Scientist: The target is the small acid-soluble spore protein Tlp, from Bacillaceae.

Target sequence: MVSKRDDRSDNAEKLSKIIQDTKENIHDSEASLEFTDSDLQKKAIQDKNQRRKHSIQALENEVKDETKQ

Starting nanobody, numbered sequentially along the chain: QVQLQESGGGLVQAGGSLRLSCAASGQTFSVRYMGWFRQAPGKEREFVALIRLRRGTIYYADSVQGRFTISRDNAETTVYLQMNSLKPEDTAVYYCAAQDDPYYLRPEYVDYWGQGTQVTVSS

Modelled complex:
Amino acid sequence: MVSKRDDRSDNAEKLSKIIQDTKENIHDSEASLEFTDSDLQKKAIQDKNQRRKHSIQALENEVKDETKQ
Amino acid sequence: QVQLQESGGGLVQAGGSLRLSCAASGQTFSVRYMGWFRQAPGKEREFVALIRLRRGTIYYADSVQGRFTISRDNAETTVYLQMNSLKPEDTAVYYCAAQDDPYYLRPEYVDYWGQGTQVTVSS
């Protein structure tokens, strides 16, 4: 369902909190790779971190648009 | 595996209050966030509130901001949703959720669900 509100201007602070949390989760997960012996678990962590990075990029672009003016 | 058990649902008059609880058990060390989603009849499951267990970062849906308060116990295995100033529009099955990231605050990213507890707000 498409949002009835086209305007996301009030959410920059919320998006920034999500970005910060997700960056911390990437760092925690990358640290755990050094202590993970399973190739399957390593791949799962790496795949999830790739998704986190893509999400951060999209959210950062959205925050930039909301703070442009 | 993580198991989630909700409690505290029921019938309440508009303007009233309810407090939901959700207890997590099992391999909870892998869960960074717990919170609540809800589903009204004929509607999609929607985000209500989420808390980061260790740090305490909190997110609310706009529709509940200022009326609902999420909190956690000291052991960080139980979360609560204090629901004040309830409206008939809050009527739904409320599901406890556990997840590793806040992502977009959408149900597709939830790792574990509870069975749900019914909240009914009469006008």

Colleague: All the structures and binding effects here are computed, not measured.

Scientist: Is a gain, a loss or no change predicted from mutating the binder's proline 102 to aspartate?

Colleague: A large predicted loss, so the starting sequence remains the working design. Pro102, in CDR3, rests against the target's Ile18, and with aspartate the binder has no reliable placement. A negative charge probably suits that hydrophobic neighbour poorly, and the loop may miss proline's rigidity.

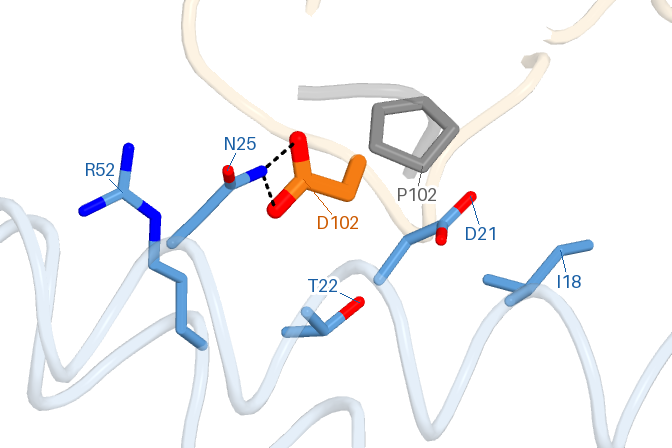
Proline 102 to aspartate near the target's Ile18, Asp21 and Thr22, with the old side chain gray, the new one orange and target residues blue. Here and below, any dashes link polar atoms that lie close in one sampled model; the description keeps to bonds found in a majority of the models.

Scientist: Is tyrosine 104 to tryptophan a predicted upgrade?

Colleague: Yes, a modelled upgrade, and it becomes the working design. The CDR3 tyrosine lies against the target's Leu59, while tryptophan also reaches Leu15, Ala58 and Glu62. The larger ring likely covers more of this mostly nonpolar helical surface.

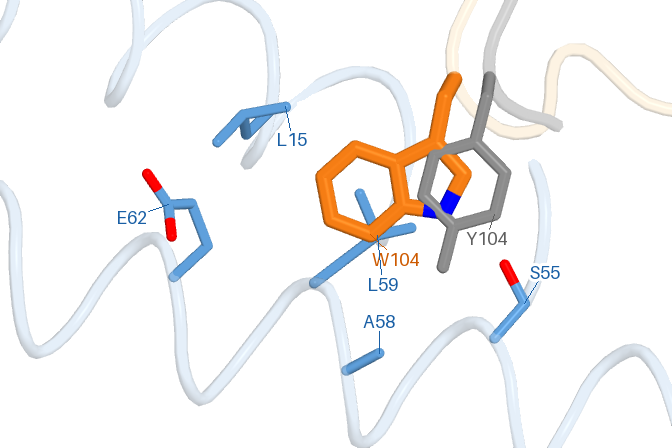
Tyrosine 104 to tryptophan beside the target's Leu15, Ala58, Leu59 and Glu62.

Scientist: How would you summarise the effect of the binder's arginine 52 to lysine?

Colleague: Enhanced predicted binding, so the lysine stays. Like arginine, it forms salt bridges from CDR2 to the target's Asp21 and Glu24 and a hydrogen bond to Asn25, though it no longer packs against Glu24. The binder's Arg55 now does, and its Asp101 gains a salt bridge to the target's Lys48. Meanwhile the binder's Thr57 loses contact with Lys17 and Asp21, and its Tyr59 loses a hydrogen bond to Lys17's backbone. These trades don't clearly explain the gain.

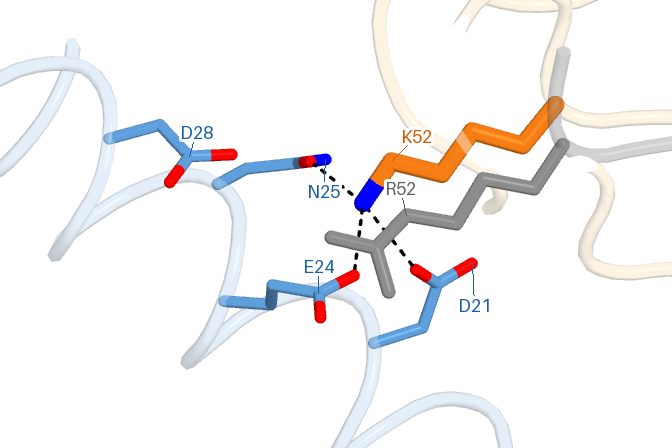
The binder's arginine 52 to lysine near the target's Asp21, Glu24 and Asn25.

Scientist: Gain, loss or no change from arginine 55 to glycine with aspartate 100 to glutamate?

Colleague: A computed loss, and neither is kept. Arg55, in CDR2, forms salt bridges with the target's Glu24 and Asp28, whereas glycine makes no lasting contact. In CDR3, Glu100 preserves aspartate's pairing with the target's Lys48 and Arg52, but neighbouring Asp101 lets go of Lys48. Abandoning the acidic patch is a plausible cost, though the mutations can't be judged separately.

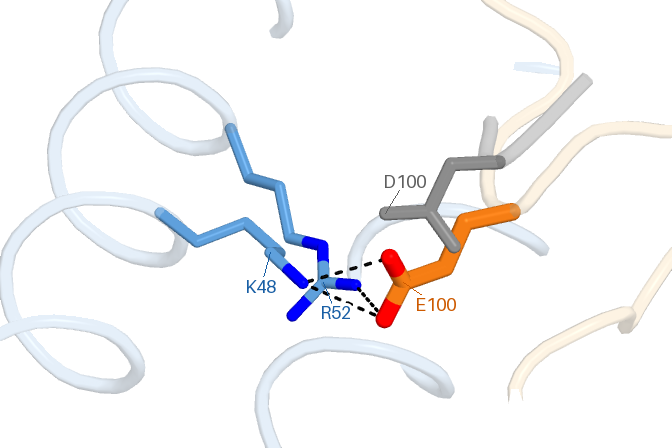
Aspartate 100 to glutamate facing the target's Lys48 and Arg52.

Scientist: Does arginine 55 to lysine with leucine 105 to phenylalanine improve on the working design?

Colleague: No, it's a steep predicted downgrade, and we drop it. Lys55 still pairs with the target's Glu24 but loses Asp28, and the binder's Asp101 again parts from Lys48. Phe105, in CDR3, sits against the target's Ile18 just as leucine does. The lost charge pairs or the bulkier ring could be responsible.

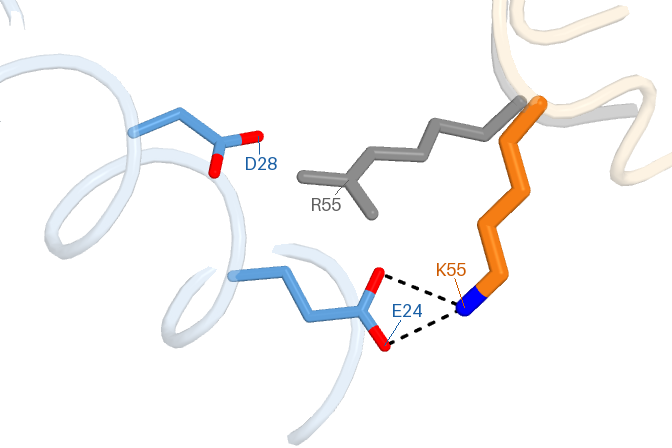
Arginine 55 to lysine near the target's Glu24 and Asp28.

Scientist: What follows from arginine 55 to tryptophan with tyrosine 103 to leucine?

Colleague: Reduced binding in the prediction, so the working design stands. Trp55 finds no stable contact to replace arginine's hold on the target's Glu24 and Asp28, and the link from the binder's Asp101 to Lys48 goes too. In CDR3, Tyr103 only grazes the target, while leucine settles against its Thr22 and Ser55. That added packing apparently doesn't offset the losses.

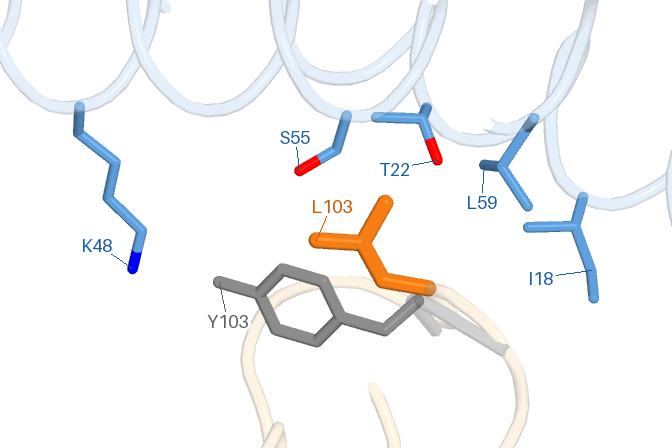
Tyrosine 103 to leucine among the target's Ile18, Thr22, Ser55 and Leu59.

Scientist: Gain, loss or no change from aspartate 101 to valine?

Colleague: A large modelled loss, and aspartate stays. It accepts a hydrogen bond from the target's Asn25 and forms salt bridges with its Lys48 and Arg52. Valine can do neither, which probably explains why the variant has no dependable binding position.

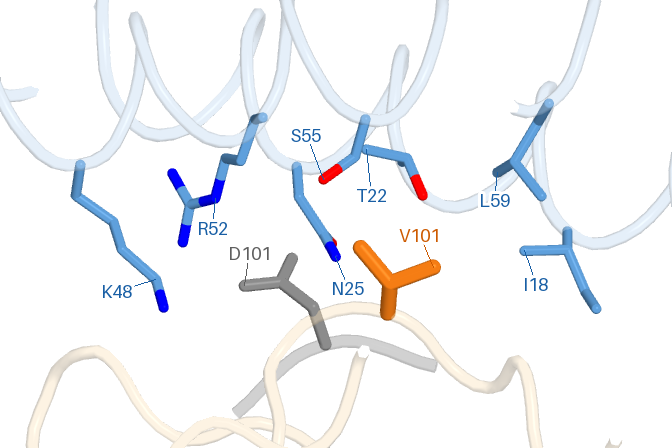
Aspartate 101 to valine near the target's Asn25, Lys48 and Arg52.

Scientist: Is arginine 55 to tyrosine with tyrosine 103 to histidine an upgrade?

Colleague: Yes, a predicted upgrade, and both enter the working design. Tyr55 gives up arginine's salt bridges but lies against the target's Glu24 and Asp28 and hydrogen-bonds to Asp28. His103 merely brushes the target's Ile18 and Leu59, and the binder's Asp101 loses its link to Lys48. So the acidic patch doesn't seem to require a positive charge at 55, though neither mutation can take sole credit.

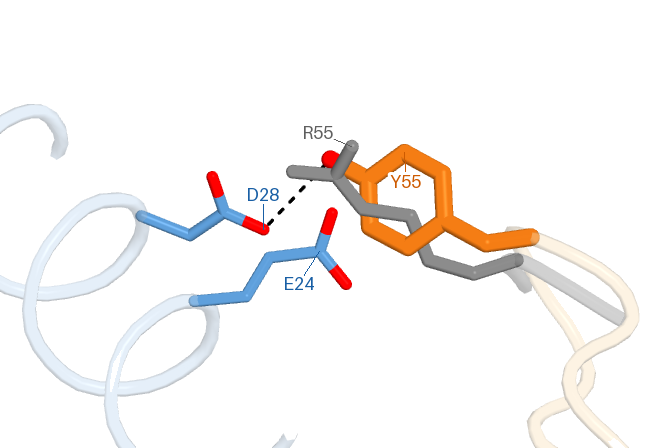
Arginine 55 to tyrosine beside the target's Glu24 and Asp28.

Scientist: How would you sum up tyrosine 55 to phenylalanine with arginine 106 to phenylalanine?

Colleague: Sharply reduced predicted binding, with no trustworthy placement, so both are discarded. Phe55 lacks the hydroxyl that bonds to the target's Asp28. Arg106, in CDR3, only skims the target's Asp7, but its charge may suit that acidic neighbour. Either mutation could matter.

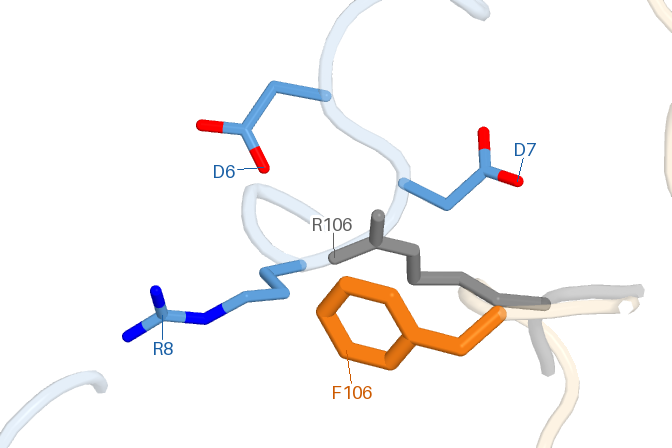
Arginine 106 to phenylalanine, laid onto the earlier design's pose, near the target's Asp6, Asp7 and Arg8.

Scientist: Gain, loss or no change from isoleucine 58 to threonine with histidine 103 to threonine?

Colleague: A computed loss, so we keep neither. The binder's position 58, in CDR2, hydrogen-bonds to the target's Lys17 through its backbone, and threonine preserves that. Thr103 still grazes the target's Ile18 but no longer Leu59. Such small contact changes don't account for the result.

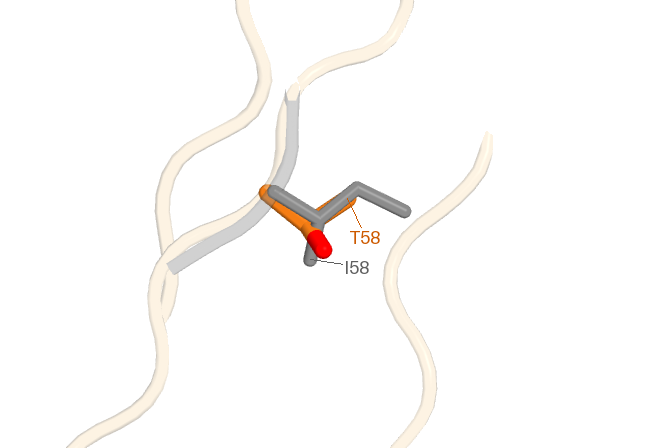
Isoleucine 58 to threonine, with no target residue close enough to be drawn.

Scientist: Would tyrosine 55 to lysine with aspartate 101 to isoleucine be an upgrade?

Colleague: No, it's a major predicted downgrade, with no clear binding position, and it's set aside. The mutations remove the ring lying on the target's Glu24 and Asp28, and the carboxylate engaging its Asn25 and Arg52. Given the valine result, a hydrophobic residue at 101 may be enough to explain this.

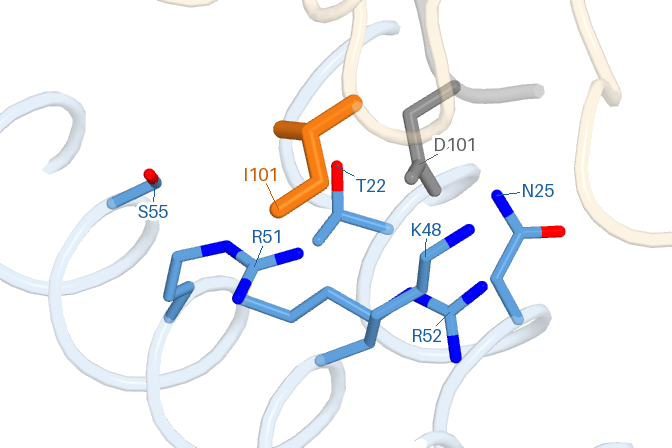
Aspartate 101 to isoleucine near the target's Asn25, Lys48 and Arg52.

Scientist: What is the consequence of isoleucine 58 to valine with arginine 106 to leucine?

Colleague: Greatly reduced modelled binding, so the working design is unchanged. The binder's placement becomes uncertain, although valine could in principle keep the backbone bond to the target's Lys17 and Arg106 hardly contacts Asp7. The contacts offer little explanation. Both variants replacing Arg106 with a hydrophobic residue fare badly, but each carries another mutation.

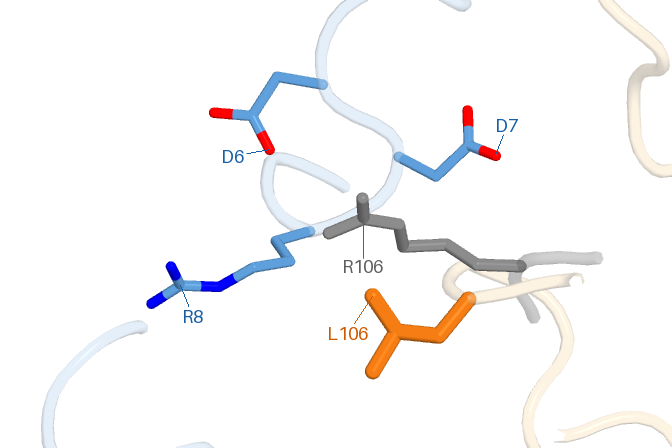
Arginine 106 to leucine, laid onto the earlier design's pose, near the target's Asp6, Asp7 and Arg8.

Scientist: Gain, loss or no change from leucine 105 to phenylalanine alone?

Colleague: A large predicted loss, so leucine remains. It nestles against the target's Lys14 and Ile18, and with phenylalanine no convincing complex emerges. The rigid ring may fit poorly there, which could also have hurt the earlier variant carrying it.

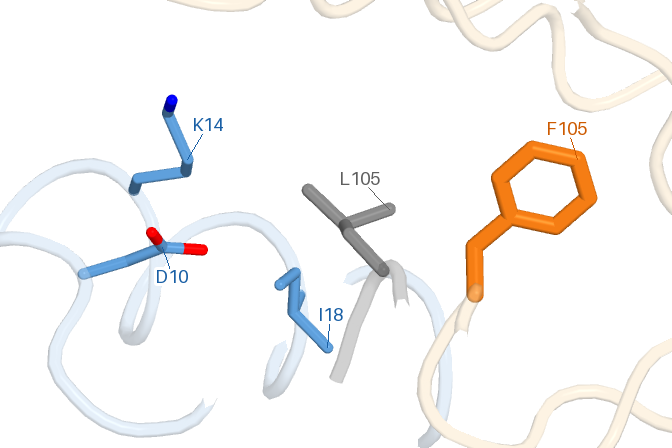
Leucine 105 to phenylalanine, laid onto the earlier design's pose, near the target's Asp10, Lys14 and Ile18.

Scientist: Is tyrosine 33 to leucine a step up?

Colleague: No, it's a long step down in predicted binding, and isn't kept. Tyr33, in CDR1, packs against the target's Asp21 and hydrogen-bonds to Asp21 and Asn25. Leucine has no polar group to offer them, which likely explains why the model can't place this variant reliably.

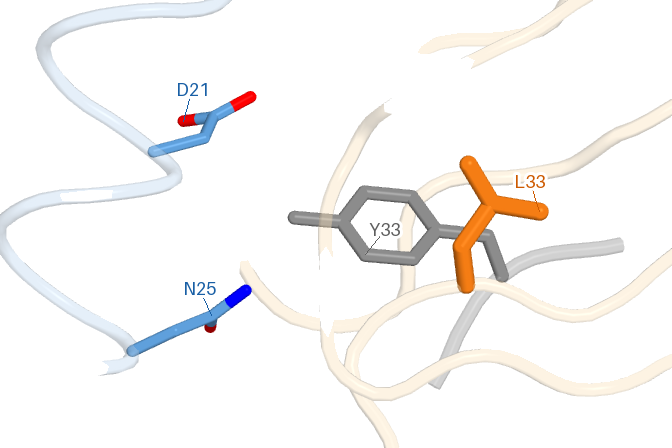
Tyrosine 33 to leucine beside the target's Asp21 and Asn25.

Scientist: How would you summarise the binder's tyrosine 59 to lysine?

Colleague: Much weaker expected binding, with no settled position on the target, so tyrosine stays. This CDR2 ring lies across the target's Lys17, Ile18 and Asp21 and hydrogen-bonds to Asp21. Lysine might pair with Asp21, but it probably can't replace the ring's packing and may be repelled by Lys17.

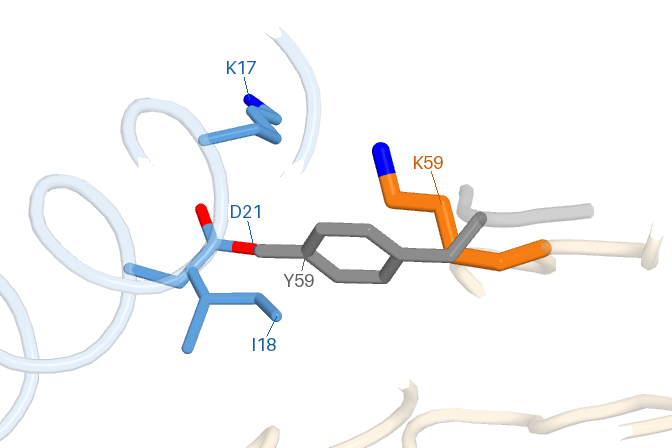
The binder's tyrosine 59 to lysine near the target's Lys17, Ile18 and Asp21.

Scientist: Gain, loss or no change from aspartate 101 to proline?

Colleague: A large computed loss, and it's rejected. The carboxylate that engages the target's Asn25 and Arg52 is gone, and the placement is again unreliable. Proline may also distort the loop, but the missing acidic group is what it shares with valine and isoleucine.

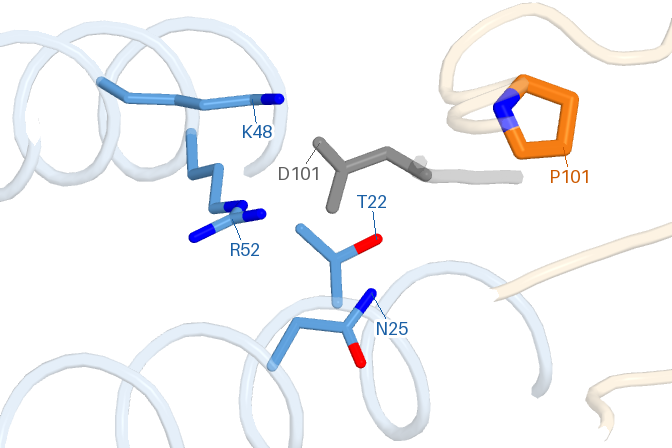
Aspartate 101 to proline, laid onto the earlier design's pose, near the target's Asn25, Lys48 and Arg52.

Scientist: Which design comes out best overall?

Colleague: The one combining arginine 52 to lysine, arginine 55 to tyrosine, tyrosine 103 to histidine and tyrosine 104 to tryptophan. It is predicted to bind far better than the start, with a confidently modelled interface.

Its sequence is: QVQLQESGGGLVQAGGSLRLSCAASGQTFSVRYMGWFRQAPGKEREFVALIKLRYGTIYYADSVQGRFTISRDNAETTVYLQMNSLKPEDTAVYYCAAQDDPHWLRPEYVDYWGQGTQVTVSS

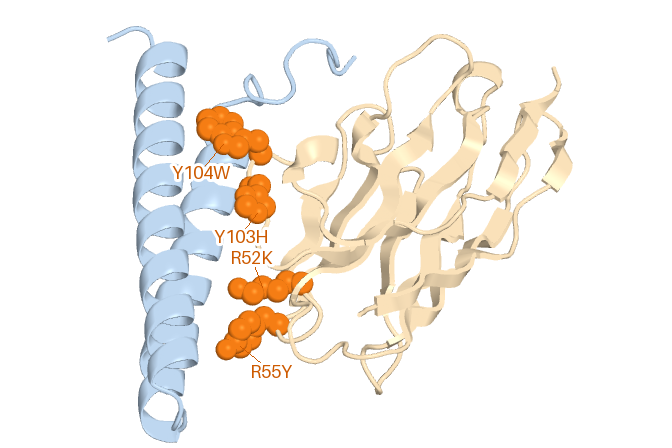
The whole final complex, with the target pale blue, the binder pale orange and side chains that differ from the start as orange spheres.

Scientist: So what does this target want from a binder?

Colleague: The predictions favor hydrogen-bonding and positive groups around the target's Asp21, Glu24 and Asn25, supplied by the binder's Tyr33, Lys52 and Tyr59. The binder's Tyr55 extends that coverage to Asp28, though its benefit is seen only alongside His103. The target's Lys48 and Arg52 call for acidic partners, here Asp100 and Asp101.

Nonpolar surfaces appear to want well-fitted packing: the binder's Pro102 and Leu105 against Ile18, and its large Trp104 ring across the target's Leu15, Ala58 and Leu59. The binder's Ile58, Tyr60 and Asp62 add polar links to the target's Lys17 and Lys14.

The predictions argue against a nonpolar residue at binder position 101, aspartate at 102, phenylalanine at 105, leucine at 33 and lysine at 59. More tentatively, they favor leaving Ile58 and Arg106 in place, even though those side chains make little contact.